Mutating a minibinder against a Sphingomonas nuclear transport factor 2 family protein

The starting design is a 64-residue minibinder that lays its first helix, and part of its first strand, against a nuclear transport factor 2 family protein from Sphingomonas. All structures and binding outcomes here are computed, not measured.

Target sequence: MEDGMDGDLRAVIEEWHRVVNEGDVTVARTIVTDDVEVGGPRGSASGVDAFISWIESAGIHLEPVAWHPLPDAGVVVEQRASRPGGGRSAEQHPIPVVTLFKLRGDRIAGSWRFDTVREALVYPAAVQ

Starting binder sequence: GEEEKEERRALLALMFRIMYLLDELAKYLDKHGNVEIPEAYVTLSGNTITVTISFRRKKRRRRR

Predicted structure:
Amino acid sequence: MEDGMDGDLRAVIEEWHRVVNEGDVTVARTIVTDDVEVGGPRGSASGVDAFISWIESAGIHLEPVAWHPLPDAGVVVEQRASRPGGGRSAEQHPIPVVTLFKLRGDRIAGSWRFDTVREALVYPAAVQ
Amino acid sequence: GEEEKEERRALLALMFRIMYLLDELAKYLDKHGNVEIPEAYVTLSGNTITVTISFRRKKRRRRR
């Protein structure tokens, strides 16, 4: 149902997941725009440094499980989130989360995290 | 300079941690008590982080 997605756009977002999961901050600089916006409804920051700071502070593993393409180079991705070495006990159950992506060219111009697809679809960047 | 870059990175890291804490607070309040936070967000301007939290009583009181 979501198979009409542009293959190049998906490849960039898959690389985003690898970069985040592995903490590959060198490659991180190459997959986002200079003014990338990172955050969600609780706040956001702009810039490559914001993306790198988010990677370093999140401490999260994200596995993409469903893809929902949007107009104007947007995608809502459903993910399973887990935390390696989760404090006093290991994370036993991945939790569902969602990220809205917007691309400009072959780079990510924005990534915003939500709890549900519904929240992502009504976010201003999802509707333009 | 180098000090300004380090300060910005520290402020950004703090901003993202506050965003996570706001998410956890919202989840806690959804499950416990009779209030919610329909608007809770953080902004960074210069060297100042501002946190805004608005509280609202839930429509269903059985979760007090």

On the binder's helix, Phe16 nestles among target Val38, Ala50, Ser53 and Trp54, while Met15 and Met19 lie along the target loop running from Val38 to Ala45. Binder Asp23 forms salt bridges with target Arg42 and Arg113. The binder's strand also meets Arg42, through Ala40, Tyr41 and Val42. This design is the first running best, and each trial makes a mutation in the running best and is compared with it.

Does predicted binding survive Arg9→Gln intact? Yes, it stays about level. Arg9, on the binder's helix, forms a salt bridge with target Glu56, whereas the neutral glutamine only grazes target Ser53. The bridge seems to be worth little, as is common for charge pairs exposed to water. Arg9 stays.

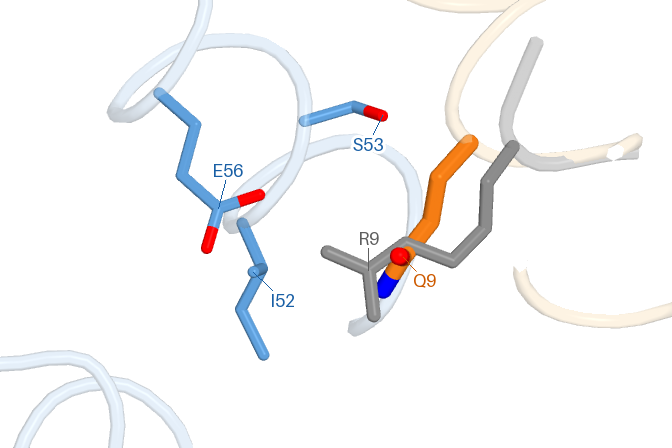
Arg9→Gln, with the old side chain in gray, the new one in orange, and target Ile52, Ser53 and Glu56 in blue. Here and below, any dashes link polar atoms that lie close in one sampled model; only those that persist from model to model count as bonds in the text.

Would the binder bind better or worse after Leu12→Tyr? Neither, it is predicted to be similar. Leu12, on the helix, rests against target Asp49 and Ala50. Tyrosine keeps both, reaches target Ala45 and Ser53, and hydrogen-bonds to the backbone of target Ser46. Among other shifts, binder Arg8 loses its own bond to Ser46 and binder Asp23 its salt bridge with target Arg42, so gains and losses may cancel. Leucine is kept.

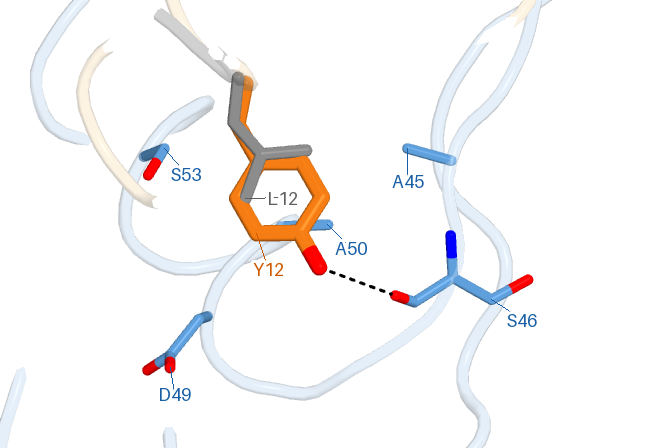
Leu12→Tyr beside target Ala45, Ser46, Asp49, Ala50 and Ser53.

Can the Ser45→His variant out-bind the running best? No, the prediction is a tie. Neither serine nor the larger histidine makes lasting contact with the target from this spot on the binder's first strand, which probably explains the indifference. The mutation is set aside.

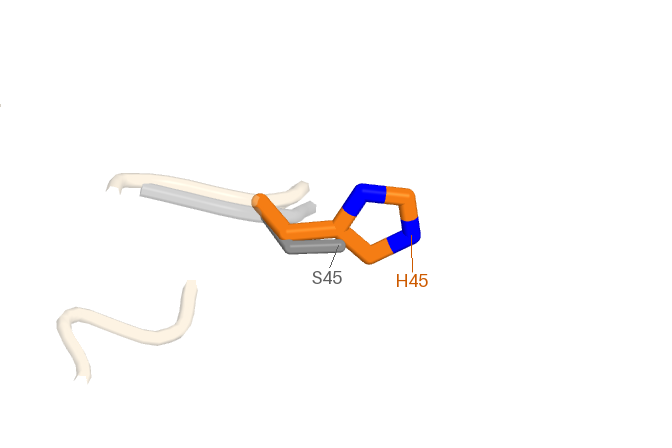
Ser45→His, with no target residue near enough to draw.

How is the computed favourability of binding affected by Phe16→Arg? It goes down sharply. The binder's phenylalanine fills a largely nonpolar patch formed by target Val38, Ala50, Ser53 and Trp54. With arginine, the binder cannot be placed reliably, so its new contacts are unknown. Burying a charge in that patch would plausibly be costly. Phe16 remains.

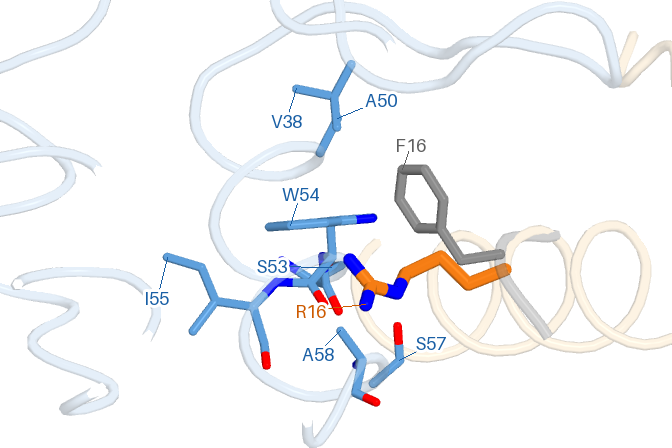
Phe16→Arg laid onto the earlier design's pose, among target residues including Val38, Ala50, Ser53 and Trp54.

Is Phe16→Leu a good idea or a bad idea for binding? A bad one, as predicted binding drops steeply. Leucine offers the same patch a nonpolar side chain, yet no dependable binding arrangement emerges. Charge alone therefore cannot explain the losses at this position, and the size or flat shape of the ring probably matters. The running best is unchanged.

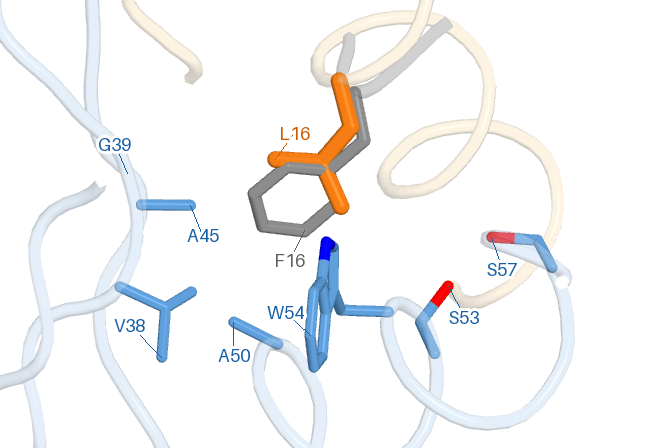
Phe16→Leu among target residues including Val38, Ala50, Ser53 and Trp54.

Does modelled binding survive Met19→Gly intact? No, it weakens. Met19 reaches from the binder's helix to target Gly39, Arg42 and Gly43, and the glycine variant's position on the target is uncertain. Glycine removes the side chain that covers this loop and also tends to loosen helices, and either effect could contribute. The mutation is dropped.

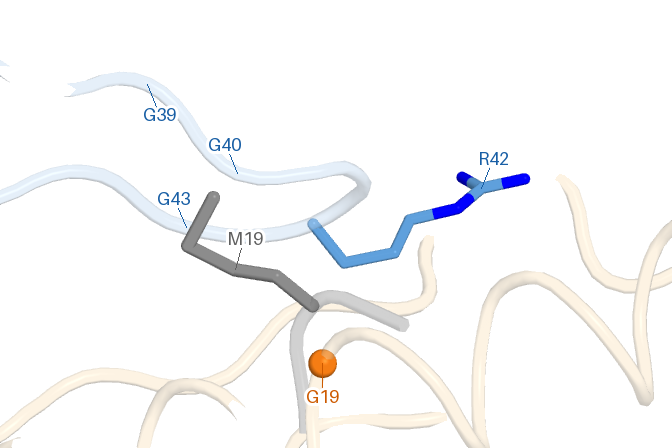
Met19→Gly next to target Gly39, Gly40, Arg42 and Gly43.

Would the binder bind better or worse after Phe16→Met? Far worse, by the prediction. Methionine is nonpolar and flexible, but it too leaves the binder without a trustworthy placement. Arginine, leucine and methionine all lack an aromatic ring, which suggests that the patch beside target Trp54 needs a broad, rigid face. Phenylalanine is retained.

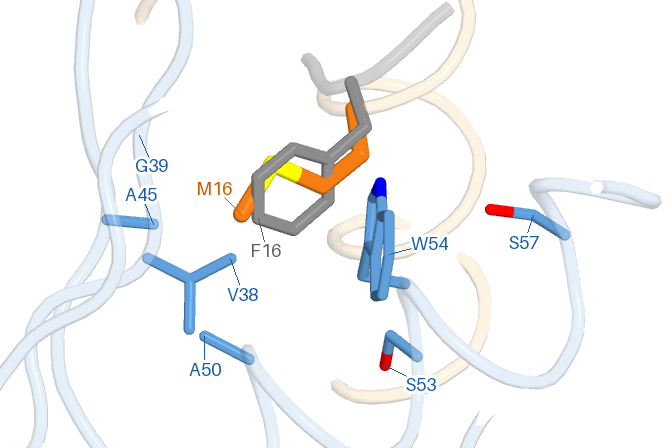
Phe16→Met among target residues including Val38, Ala50, Ser53 and Trp54.

Can the Ala40→Pro variant out-bind the running best? No, it is predicted to fall short. Ala40, on the binder's first strand, makes a backbone hydrogen bond with target Arg42. The proline variant's contacts cannot be read with confidence. Proline restricts the backbone and fits poorly in most strands, so it may distort this part of the binder. Alanine stays.

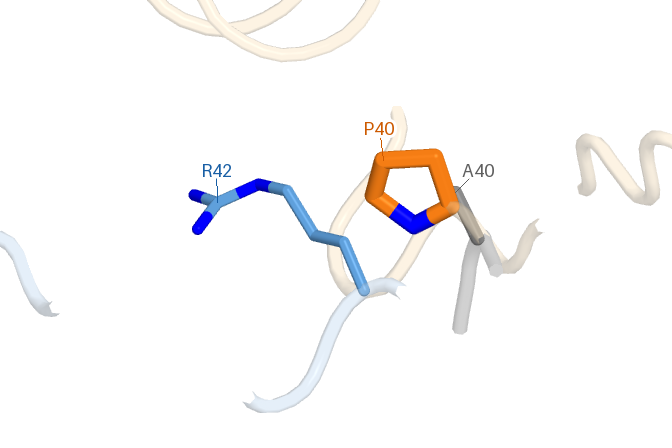
Ala40→Pro beside target Arg42.

How is the computed favourability of binding affected by Met15→Gln? It is essentially unaffected. Met15, on the helix, lies across target Gly43, Ser44 and Ala45, and glutamine trades that packing for a hydrogen bond to the Ser44 backbone. Binder Arg9 also exchanges its bridge to target Glu56 for a backbone hydrogen bond with target Ser53. The trades appear roughly even, and the mutation is not carried forward.

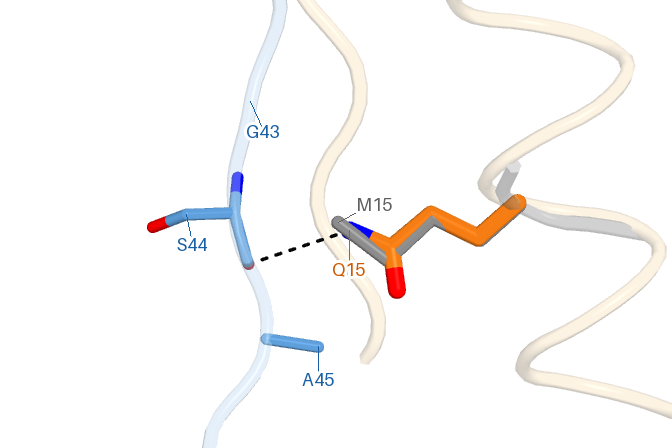
Met15→Gln alongside target Gly43, Ser44 and Ala45.

Is Ser54→Thr a good idea or a bad idea for binding? Neither, really, since predicted binding holds steady. This position is on the binder's second strand, and neither residue engages the target consistently, so the extra methyl group presumably has nothing to act on. Serine is kept.

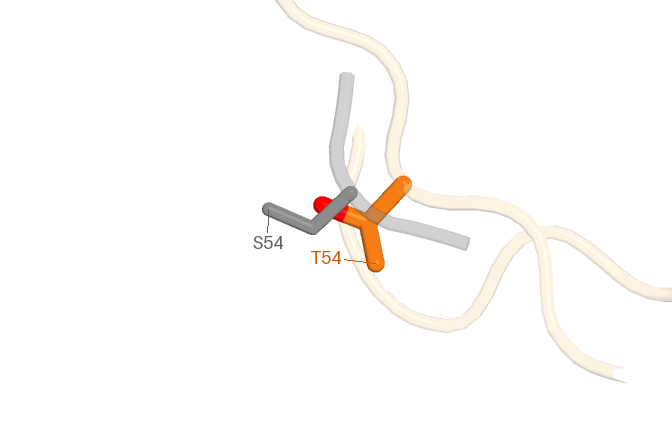
Ser54→Thr, with no target residue within drawing range.

Does predicted binding survive Lys27→Ala intact? Yes, with little change. Lys27, on the helix, only brushes target Asp115. Alanine gives up that touch, and binder Met15 slips away from target Ala45. Although lysine and aspartate carry opposite charges, so loose a pairing apparently adds little in this design. Lys27 stays.

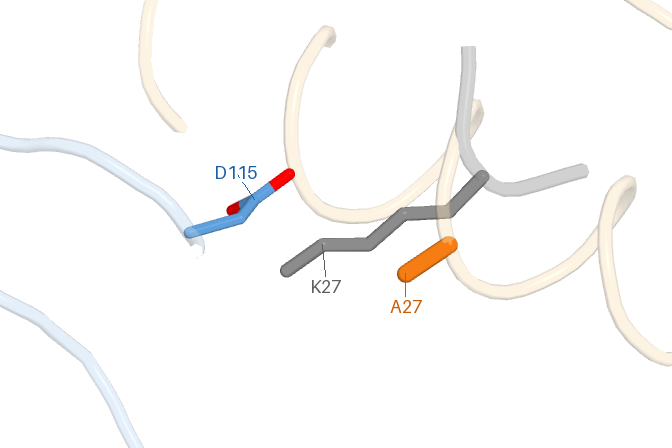
Lys27→Ala near target Asp115.

Would the binder bind better or worse after Met15→Phe? Better, according to the prediction. Phenylalanine covers the same target residues as methionine: Gly43, Ser44 and Ala45. Such small residues leave the loop's backbone accessible, and a flat ring may lie on it more snugly than flexible methionine or glutamine. The gain comes even though binder Arg8 loses its hydrogen bond to target Ser46 and binder Asp23 nears the like-charged target Asp115. This variant becomes the running best.

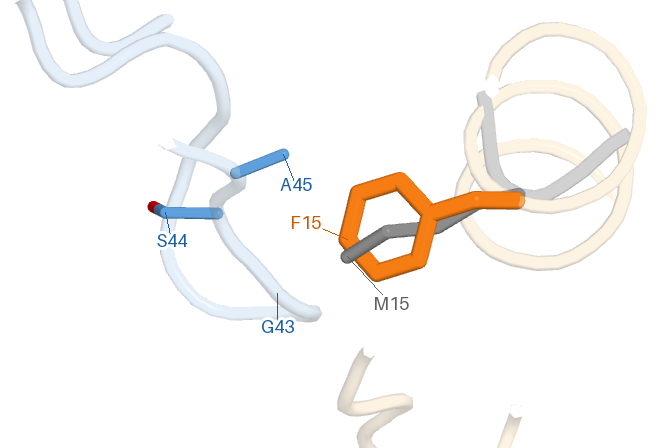
Met15→Phe alongside target Gly43, Ser44 and Ala45.

Can the Leu22→Met variant out-bind the running best? No, its predicted binding is weaker. Leu22, on the helix, lightly touches target Arg42, while methionine finds no consistent partner on the target. Binder Met19 and Asp23 actually gain contact with target Gly40 and Pro41, respectively, so the contacts do not readily explain the loss. Leucine remains.

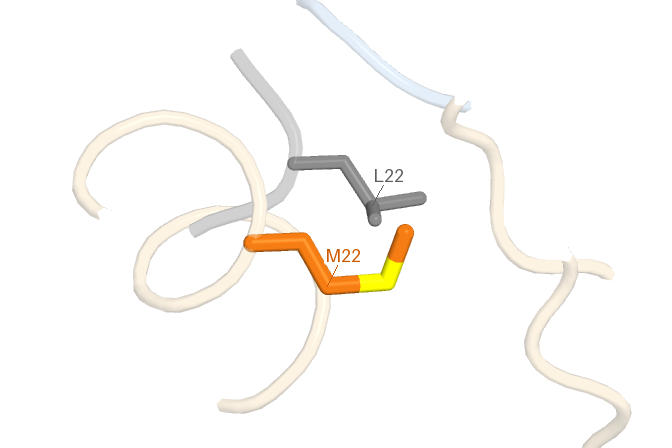
Leu22→Met, with no target residue close enough to show.

How is the computed favourability of binding affected by Tyr41→Trp? It goes down. Both rings lean on target Arg42 from the binder's first strand. With tryptophan, binder Leu22 also settles against Arg42, but binder Ala40 loses its backbone hydrogen bond to it. The bulkier ring may disturb the strand's fit around the arginine. Tyrosine is kept.

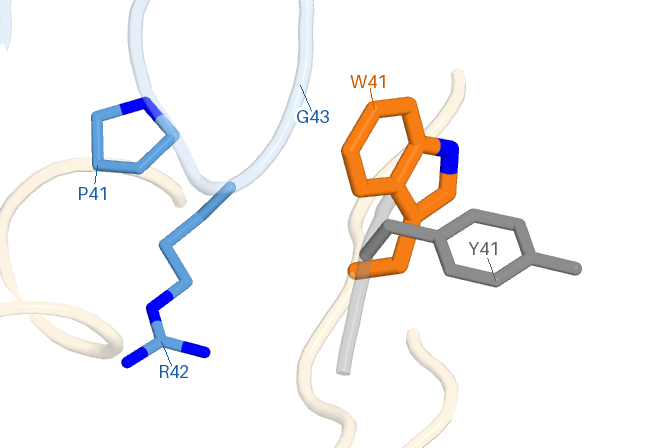
Tyr41→Trp next to target Pro41, Arg42 and Gly43.

Is Ala40→Ser a good idea or a bad idea for binding? A bad one, as predicted affinity falls. Serine makes a hydrogen bond to target Arg42 in place of alanine's backbone bond, but binder Met19 loses contact with that arginine. With proline also unfavourable, this strand position seems to suit a small, simple side chain that leaves its surroundings undisturbed. Ala40 stays.

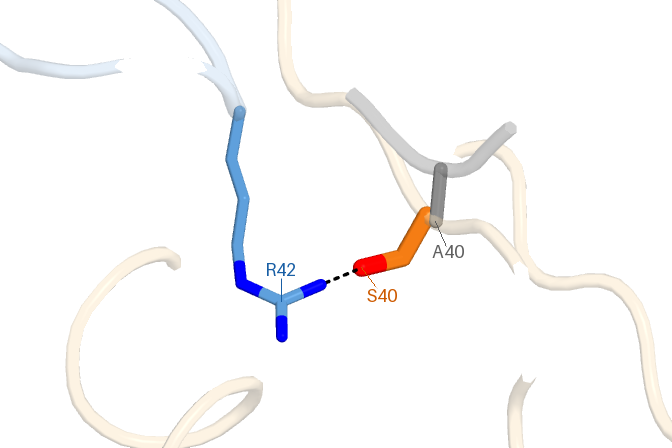
Ala40→Ser beside target Arg42.

Does modelled binding survive Met19→Glu intact? Yes, and it improves. Like methionine, glutamate lies against target Arg42 and Gly43, though it touches Gly40 in place of Gly39. It adds a hydrogen bond to the Arg42 backbone and a salt bridge with target Arg113. Binder Leu22 and Asp23 also close in on Arg42, while binder Tyr20 loses a hydrogen bond to target Trp54. The likely advantage is a side chain that still covers the loop while answering the nearby positive charge. Glu19 joins Phe15 in the running best.

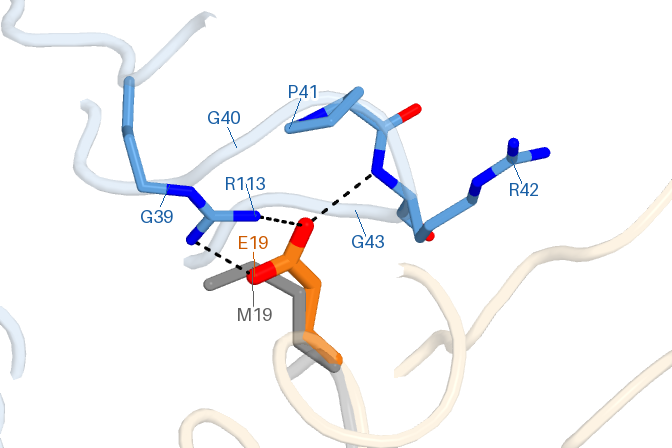
Met19→Glu with target Gly39 through Gly43 and Arg113.

Would the binder bind better or worse after Asp30→Glu? It is predicted to bind better. Neither residue holds a contact with the target from this position late in the helix, so the effect appears indirect. Binder Lys27 gains a salt bridge with target Glu119 and binder Phe16 reaches target Gly39, although binder Asp23 also comes close to the like charge of Glu119. A small adjustment of the helix could be responsible, but the contacts leave the cause open. Glu30 is carried forward.

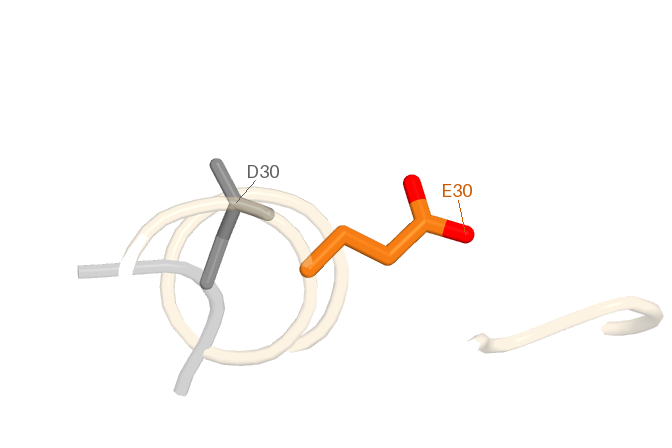
Asp30→Glu, with no target residue near enough to appear.

Can the Glu19→Ile variant out-bind the running best? No, it is expected to fall short. Isoleucine still touches target Arg42 and Gly43, but cannot make glutamate's hydrogen bond to the loop or its salt bridge with target Arg113. Binder Ala40 and Tyr41 gain contacts with Arg42, while binder Arg8, Leu12 and Ala13 lose contacts with target Asp49 or Ser53. The result supports the inference that position 19 benefits from a carboxylate as well as from packing. Glutamate stays.

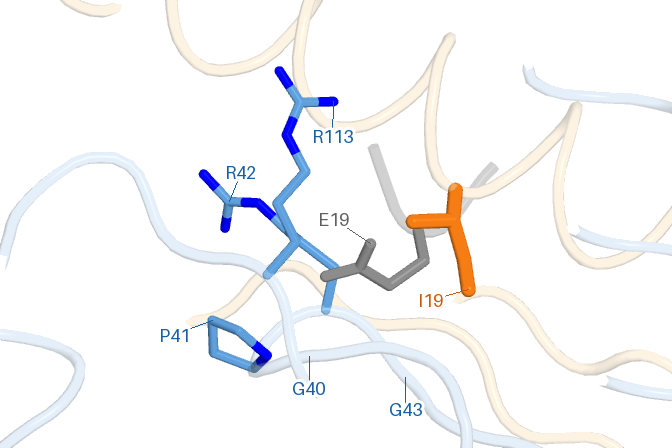
Glu19→Ile with target Gly40 through Gly43 and Arg113.

The best design overall is Met15→Phe/Met19→Glu/Asp30→Glu. It is predicted to bind far better than the starting design, and its interface is modelled with confidence.

Final binder sequence: GEEEKEERRALLALFFRIEYLLDELAKYLEKHGNVEIPEAYVTLSGNTITVTISFRRKKRRRRR

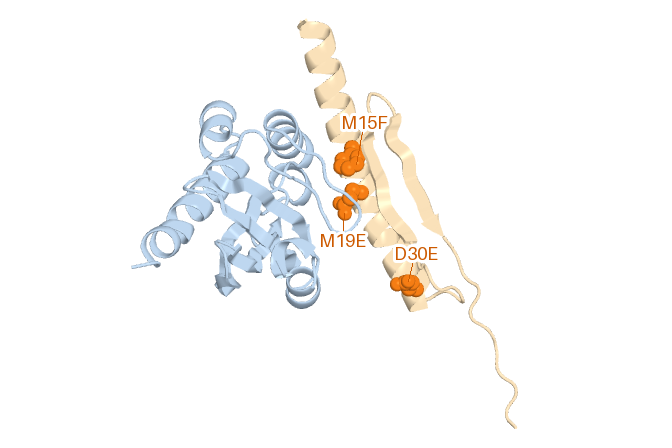
The whole final complex, with the target in pale blue, the binder in pale orange and the side chains of Met15→Phe/Met19→Glu/Asp30→Glu as orange spheres.

Against this target, the predictions favour a helix anchored by Phe16 in the patch formed by target Val38, Ala50 and Trp54, with a second ring at binder position 15 lying over target Gly43 to Ala45. They favour glutamate at position 19, which joins binder Asp23 in facing target Arg42 and Arg113. Around Arg42, they favour keeping binder Leu22, Ala40 and Tyr41, next to the backbone hydrogen bond made by binder Val42. Glutamate is preferred to aspartate at position 30, apparently indirectly, and in the final design binder Lys27 pairs with target Asp115 and Glu119.

The changes to avoid, by these predictions, are above all a non-aromatic residue at binder position 16, and then glycine or isoleucine at 19, methionine at 22, proline or serine at 40, and tryptophan at 41.